# Side-chain swaps in a minibinder against a Halovivax DUF7344 protein

The starting design is a helical minibinder of 75 residues, which rests its second and third helices against a largely helical surface of a DUF7344 domain-containing protein from Halovivax. All structures and effects on binding described here come from computation, and none from experiment.

Target sequence, possibly a single domain of the protein: MGNGTSVDQVMEALQNGHRRRVLTAIQEDAPLSVADATRSVAGDSDCGEGRAASVRVMLHHAHLPKLEAMDYICWDREDGTISEGPAWNEIAPFVQQGDGIASEPPVDLLGE

Starting binder sequence: PSEEELERIIRELYRKAKEEVLAEEAARAGGGPVDQDDVKHKTYDRIRETLKRRGMEEAAKRLEEVFSKILEEEQ

Backbone model:
Amino acid sequence: MGNGTSVDQVMEALQNGHRRRVLTAIQEDAPLSVADATRSVAGDSDCGEGRAASVRVMLHHAHLPKLEAMDYICWDREDGTISEGPAWNEIAPFVQQGDGIASEPPVDLLGE
Amino acid sequence: PSEEELERIIRELYRKAKEEVLAEEAARAGGGPVDQDDVKHKTYDRIRETLKRRGMEEAAKRLEEVFSKILEEEQ
Repeated sequence: MGNGTSVDQVMEALQNGHRRRVLTAIQEDAPLSVADATRSVAGDSDCGEGRAASVRVMLHHAHLPKLEAMDYICWDREDGTISEGPAWNEIAPFVQQGDGIASEPPVDLLGE
Repeated sequence: PSEEELERIIRELYRKAKEEVLAEEAARAGGGPVDQDDVKHKTYDRIRETLKRRGMEEAAKRLEEVFSKILEEEQ
């Protein structure tokens, strides 16, 4: 159950800015639709129709499956809703702090 | 062009675009790690831009569906 909930798994989840934004959106407004999550991720950028589509594809086929596999979120594909998962409490403390950590000091955190 | 032909076109562009994006991101990272999900995202955008530049509107409308299939196959 707690397997893979180490700092390494949290860092992997948070290393991508879109995953960080999804987790923030869930913390603020769960349950939310994939469309709501797409808007949260793409809404502050210079968005065209094409950027929303690419974000939606990446959420649906890369980011949400990854976060679900780590148990940080629940994703009901039938209802189309995303909510906190069984291991949410393990990543939640880092969501408010993690926006800067994974993106700013890649050498220190990633060991590269 | 048939749906089969549109899918074939998108898959060819995917292979080329992914290789190009990966090489560019590896160079940008300067030996550091490359986020493979970022590569996939930029690959999508490159295909979309290519299709729009070439006026291939039918393929562009199919891009999301075909790309989704590709990502499912790679999982």

On binder helix 2, Asp37 forms salt bridges with target Arg19 and Lys66, while Lys40, His41, Tyr44, Asp45 and Arg48 follow the target helix between Gly50 and Met58. On binder helix 3, Glu64 pairs with target Arg56, and Phe67 lies against target Val57. Binder Ser68, Leu71, Glu72 and the terminal Gln75 gather around target His61, and the binder's loop residue Asp35 hydrogen-bonds to target Asn16.

## 1. Arginine 48 to tyrosine

Swapping arginine 48 to tyrosine in binder helix 2 is expected to enhance affinity greatly. Both side chains rest on target Gly50, and binder His41 gains a hydrogen bond to target His18. Glycine leaves the helix backbone exposed, which may suit a flat ring, and removing a positive charge near target Arg51 may also help. This variant becomes the best design so far.

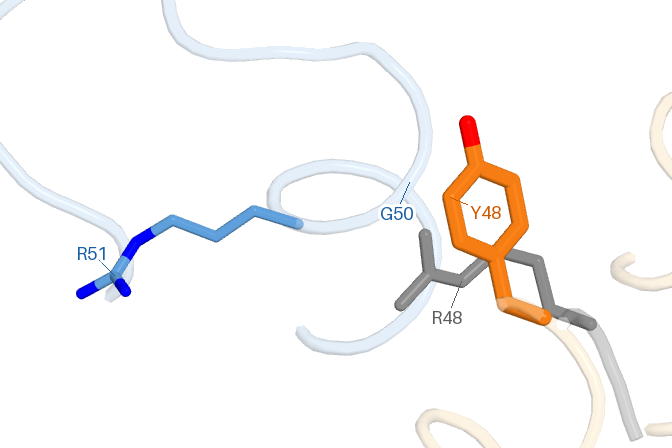
Arginine 48 to tyrosine, with the old side chain in gray, the new one in orange, and target Gly50 and Arg51 in blue. These views use one predicted model apiece and draw its polar contacts as dashes; some don't hold up in repeat predictions, and the text doesn't count them.

## 2. Glutamate 64 to leucine

With glutamate 64 to leucine, in binder helix 3, predicted affinity decreases sharply. The glutamate lies against target Ala53 and Val57 and pairs with Arg56, whereas the leucine variant cannot be placed reliably on the target. Leucine could supply nonpolar contact but no charge, so the salt bridge is probably the important loss. Glu64 stays.

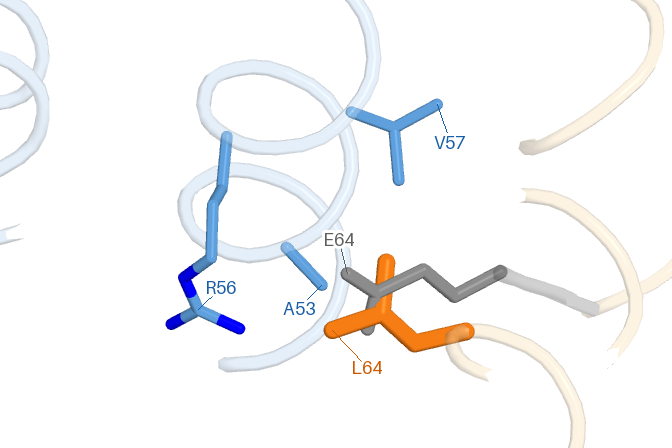
Glutamate 64 to leucine, beside target Ala53, Arg56 and Val57.

## 3. Tyrosine 48 to asparagine

Changing the binder's tyrosine 48 to asparagine makes it less likely to bind, by the model. Tyrosine covers target Gly50, but asparagine keeps no consistent contact with the target. The small polar amide seems too short to span the gap, and Tyr48 is retained.

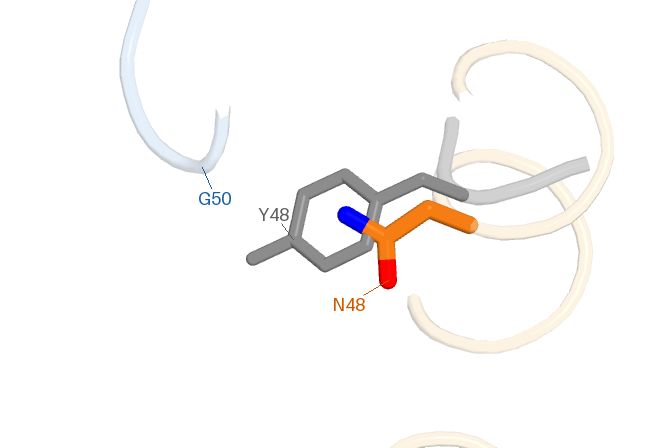
Tyrosine 48 to asparagine, shown with target Gly50.

## 4. Glutamate 64 to arginine and glutamate 72 to alanine

Two swaps in binder helix 3, glutamate 64 to arginine and glutamate 72 to alanine, are together expected to reduce affinity greatly. Beforehand, Glu64 pairs with target Arg56 and Glu72 touches target His61; afterwards, the model finds no dependable arrangement. An arginine facing target Arg56 would plausibly be repelled, although the effects of the swaps cannot be separated. Neither is kept.

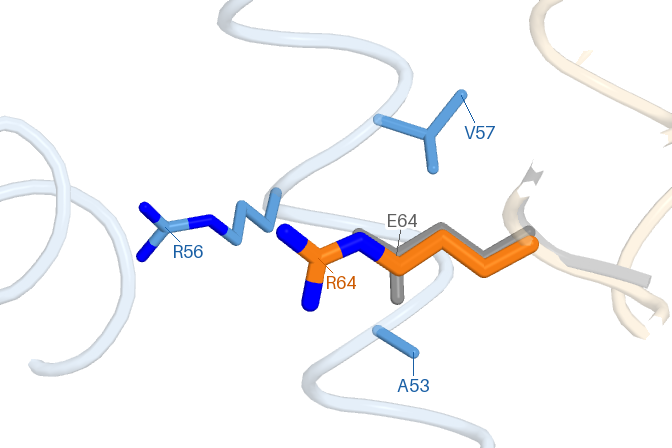
Glutamate 64 to arginine, near target Ala53, Arg56 and Val57.

## 5. Tyrosine 44 to alanine and glutamate 72 to arginine

Predicted affinity falls steeply when the binder combines tyrosine 44 to alanine with glutamate 72 to arginine. Ala44 meets target Met58 in place of the tyrosine's partners, Ala53 and Ser54, and Arg72 gives up the contact with target His61. The whole binder shifts, separating its Asp37 from target Arg19 and His63. Binder Asp35 leaves target Asn16 to pair with Lys66, close to the like charge of target Glu12. Lost bulk at position 44 could drive this rearrangement, but either swap may contribute, and both are dropped.

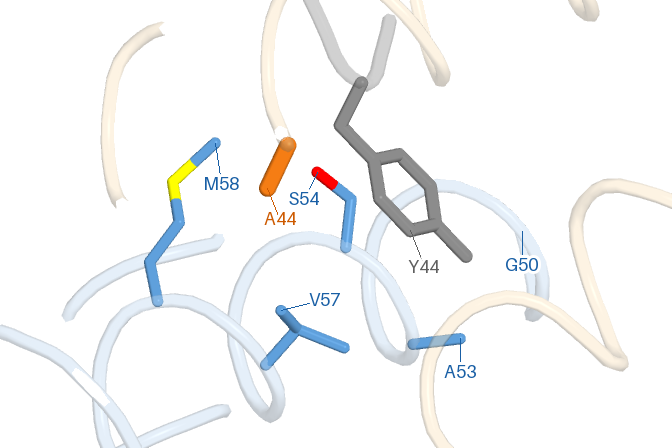
Tyrosine 44 to alanine, with target Gly50, Ala53, Ser54, Val57 and Met58.

## 6. Aspartate 37 to leucine and histidine 41 to alanine

A variant carrying aspartate 37 to leucine and histidine 41 to alanine, both in binder helix 2, is far less likely to bind, by the model. Asp37 had paired with target Arg19 and Lys66, and His41 had hydrogen-bonded to target His18 and Ser54. Neither new side chain can make such polar interactions, which may explain why no convincing complex emerges. The best design so far is unchanged.

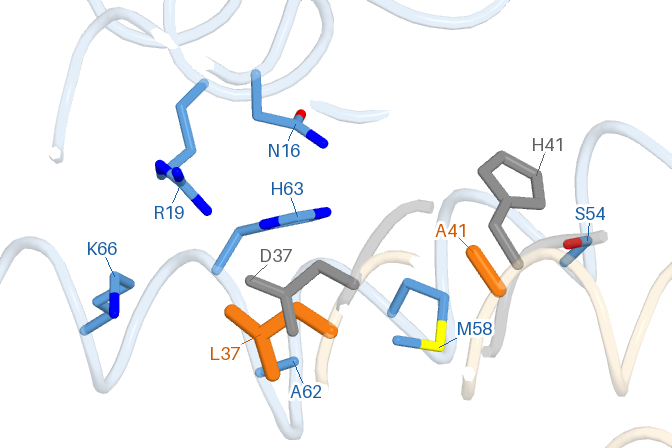
Aspartate 37 to leucine and histidine 41 to alanine, among target residues including Arg19, Ser54, Met58 and Lys66.

## 7. Tyrosine 44 to methionine

Predicted affinity increases with the swap of tyrosine 44 to methionine in binder helix 2. Methionine preserves the contacts with target Ala53 and Ser54 and also reaches Val57, which the tyrosine no longer touches in the best design so far. A flexible nonpolar chain probably fits these small residues more closely than a rigid ring does. Met44 is carried forward alongside Tyr48.

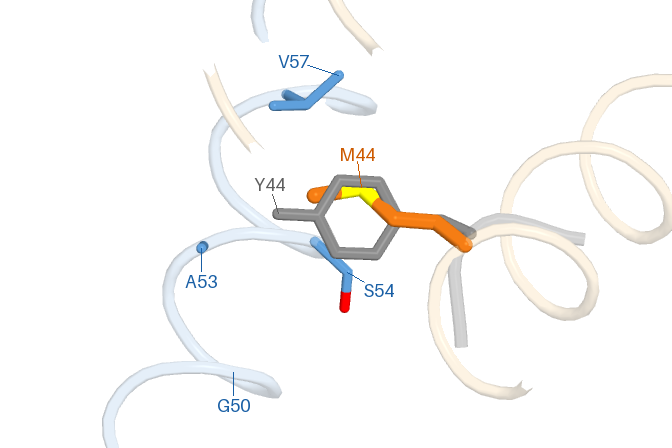
Tyrosine 44 to methionine, facing target Gly50, Ala53, Ser54 and Val57.

## 8. Aspartate 35 to serine and leucine 71 to alanine

Pairing aspartate 35 to serine, in the binder's loop, with leucine 71 to alanine, in helix 3, is expected to reduce affinity severely. Asp35 had hydrogen-bonded to target Asn16, and Leu71 had leaned on target His61. With both shortened, the binder's placement becomes uncertain, so the contacts cannot show which swap matters more. Both original residues remain.

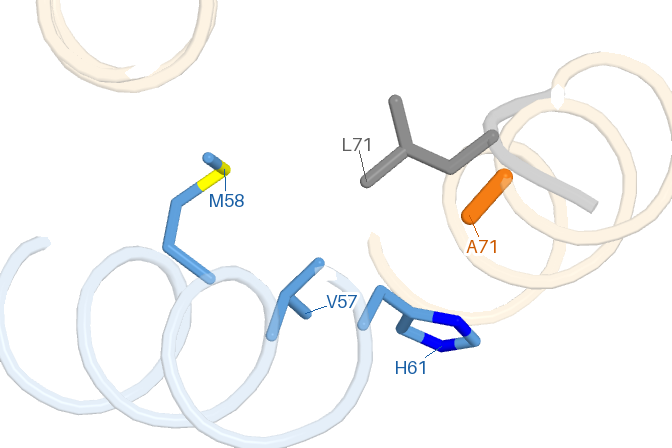
Leucine 71 to alanine, with the variant overlaid on the earlier design's pose beside target Val57, Met58 and His61.

## 9. Histidine 41 to glutamate

The binder is less likely to bind, by the model, after the swap of histidine 41 to glutamate. The new side chain still touches target His18 and Met58, but it leaves Ser54 and Val55, and its hydrogen bonds move from His18 and Ser54 to Asn16 and His63. Binder Asp35 also loses target Asn16, and binder Met44 loses target Ala53. The carboxylate appears to find new partners at the expense of the existing network, and the swap is not adopted.

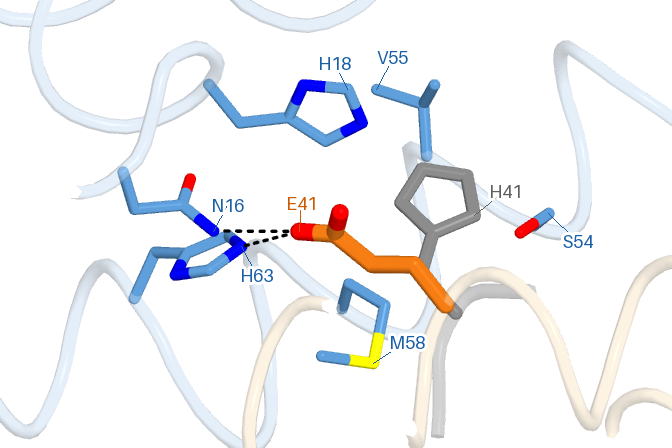
Histidine 41 to glutamate, surrounded by target Asn16, His18, Ser54, Val55, Met58 and His63.

## 10. Aspartate 37 to glutamate

Lengthening the binder's aspartate 37 to glutamate causes a large decrease in predicted affinity. The salt bridges to target Arg19 and Lys66 persist, as does the contact with His63, while neighbouring binder Asp38 loses a hydrogen bond to target Asn16. These contacts hardly account for so large an effect, though the extra methylene may strain a closely fitted site. Asp37 is kept.

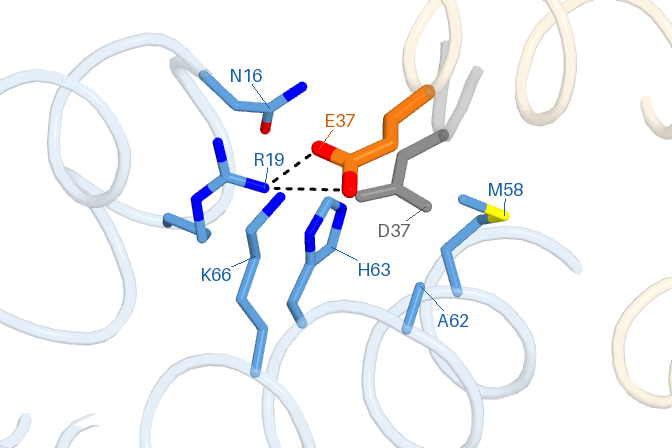
Aspartate 37 to glutamate, with target residues including Asn16, Arg19, His63 and Lys66.

## 11. Histidine 41 to glutamine and serine 68 to tyrosine

Together, the binder swaps histidine 41 to glutamine and serine 68 to tyrosine are expected to enhance affinity. Glutamine's neutral amide reproduces the histidine's hydrogen bonds to target His18 and Ser54 and still touches Val55 and Met58. On helix 3, Tyr68 exchanges the serine's hydrogen bond to target His61 for broader packing across Val57, His60 and His61.

Elsewhere, binder Asp37 reaches target Met58, binder Lys40 hydrogen-bonds to target His61, and binder Asp45 pairs with target Arg51, although binder Glu72 stops packing against that histidine. The added aromatic surface is a plausible source of the gain, but neither swap is tested alone. Both enter the best design so far.

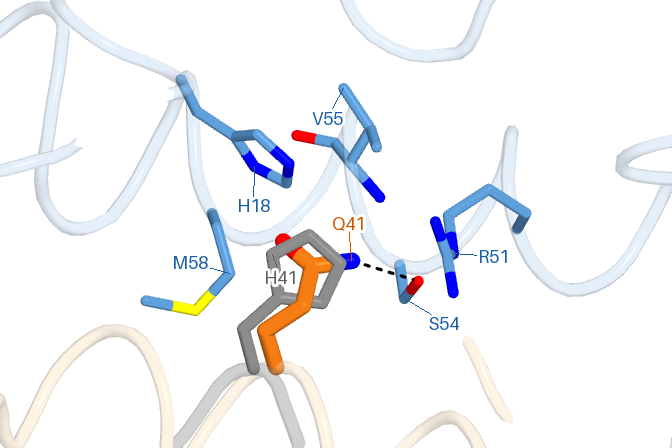
Histidine 41 to glutamine, beside target His18, Arg51, Ser54, Val55 and Met58.

## 12. Aspartate 37 to threonine and leucine 71 to alanine

With aspartate 37 to threonine and leucine 71 to alanine, the binder is much less likely to bind, by the model. Threonine lacks the charge that pairs with target Arg19 and Lys66, and alanine has less reach toward target His61. Either loss might explain why the variant has no well-defined position on the target. It is set aside.

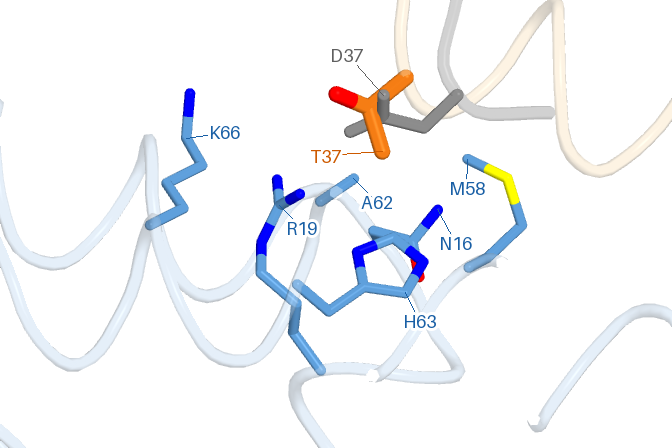
Aspartate 37 to threonine, near target Arg19, Met58, His63 and Lys66.

## 13. Tyrosine 48 to arginine

Returning the binder's tyrosine 48 to arginine is expected to reduce affinity strongly. Arginine still lies on target Gly50 and even hydrogen-bonds to its backbone. However, binder Asp45 loses its salt bridge to target Arg51, and binder Gln41 and Tyr68 lose their packing against target Val55 and His61, respectively. Read with the first variant, this suggests that the ring helps seat the wider interface. Tyr48 stays.

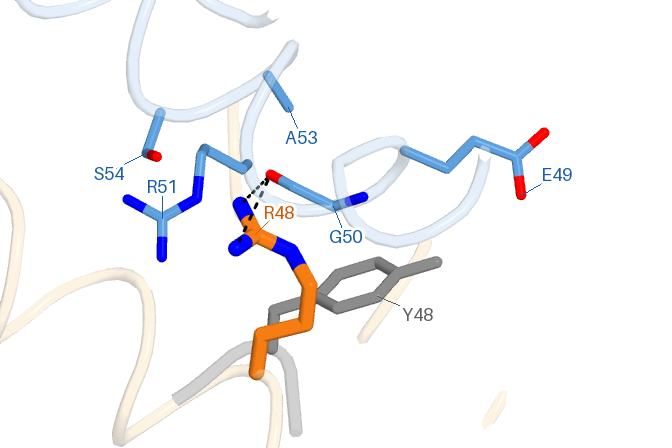
Tyrosine 48 to arginine, opposite target Glu49, Gly50, Arg51, Ala53 and Ser54.

## 14. Leucine 71 to tyrosine

On changing leucine 71 to tyrosine in binder helix 3, predicted affinity decreases. The ring keeps the contact with target His61 and adds Val57. Binder Tyr48 and Phe67 gain contacts with target Glu49 and Val57, respectively, and binder Tyr68 hydrogen-bonds to the backbone of target Arg56. In exchange, target His61 loses its hydrogen bond with binder Glu72 and its contact with binder Gln75. The fit around this histidine may matter more than the added contacts, and Leu71 is retained.

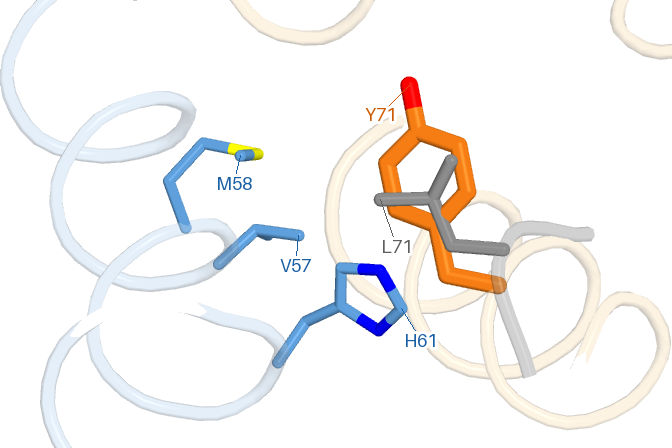
Leucine 71 to tyrosine, next to target Val57, Met58 and His61.

## 15. Aspartate 37 to lysine and phenylalanine 67 to tyrosine

Combining aspartate 37 to lysine with phenylalanine 67 to tyrosine lowers the binder's predicted affinity sharply. No trustworthy bound arrangement results. Lysine would put a positive charge where the aspartate paired with target Arg19 and Lys66, whereas Phe67 had only grazed target Val57. Charge reversal is therefore the likelier cause, though it is not isolated, and neither swap is carried forward.

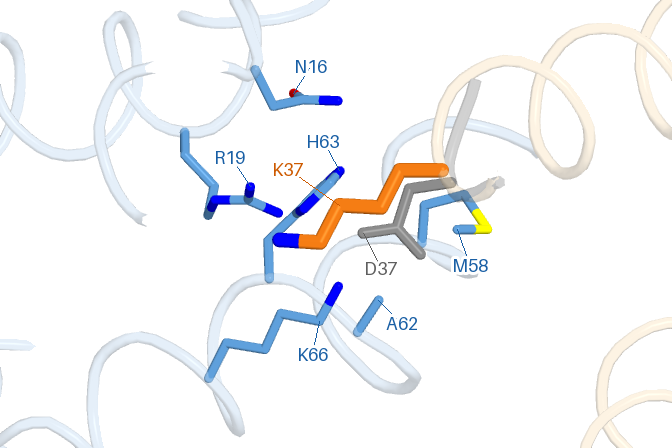
Aspartate 37 to lysine, with the variant superimposed on the earlier design's pose near target Arg19, Met58, His63 and Lys66.

## 16. Aspartate 37 to asparagine

The swap of aspartate 37 to asparagine leaves the binder far less likely to bind, by the model. Asparagine keeps the contacts with target Met58 and His63 but forfeits the salt bridges to Arg19 and Lys66, and binder Gln41 no longer packs against target His18. Because the amide is nearly the same size as the carboxylate, the result points to a need for negative charge. Asp37 remains.

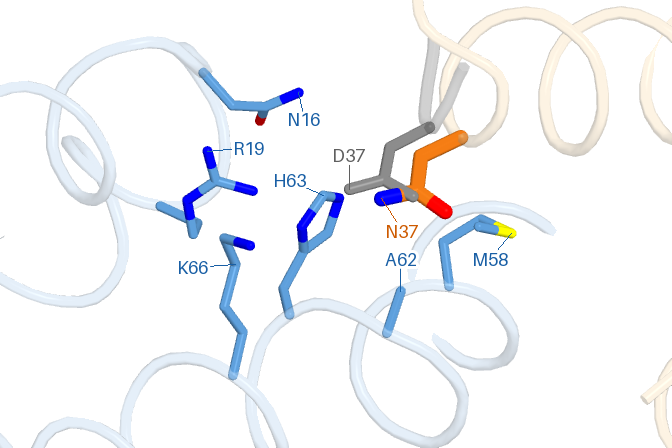
Aspartate 37 to asparagine, shown with target Arg19, Met58, His63 and Lys66.

## The resulting design

The best design overall is variant 11, which carries histidine 41 to glutamine, tyrosine 44 to methionine, arginine 48 to tyrosine and serine 68 to tyrosine. Its predicted affinity is far higher than that of the starting design, and its interface is modelled with confidence.

Final binder sequence: PSEEELERIIRELYRKAKEEVLAEEAARAGGGPVDQDDVKQKTMDRIYETLKRRGMEEAAKRLEEVFYKILEEEQ

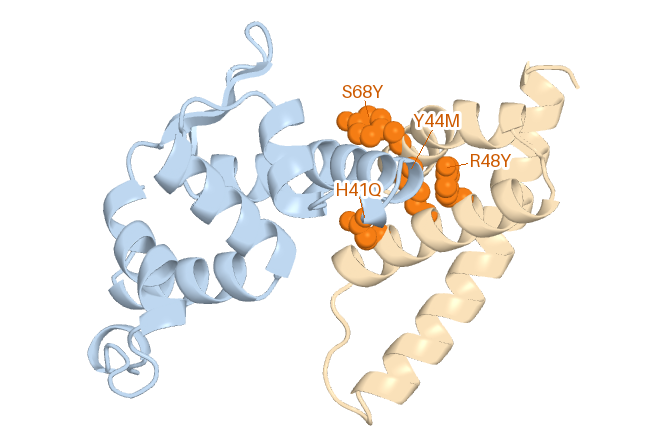
The final complex, with the target in pale blue, the binder in pale orange and the side chains that differ from the start as orange spheres.

## What the predictions favor against this target

The predictions favor acidic binder residues opposite the target's basic ones. Position 37 calls for aspartate against target Arg19 and Lys66, where both charge and length appear to matter, and position 64 for glutamate against target Arg56.

Along binder helix 2, the preferred residues are a flexible, nonpolar methionine at 44, over target Ala53, Ser54 and Val57, and an aromatic tyrosine at 48, over target Gly50. Position 41 accommodates histidine or glutamine, each able to hydrogen-bond to target His18 and Ser54. On binder helix 3, tyrosine at 68 and leucine at 71 cover the region around target His61, although Tyr68 is supported only in combination with Gln41.

The binder swaps to avoid are those that neutralize or lengthen Asp37, remove the charge of Glu64, or place glutamate at 41, arginine or asparagine at 48, or tyrosine at 71. Positive charges at 37 or 64 and alanine at 41, 44 or 71 also look unfavorable, but that evidence comes only from paired swaps.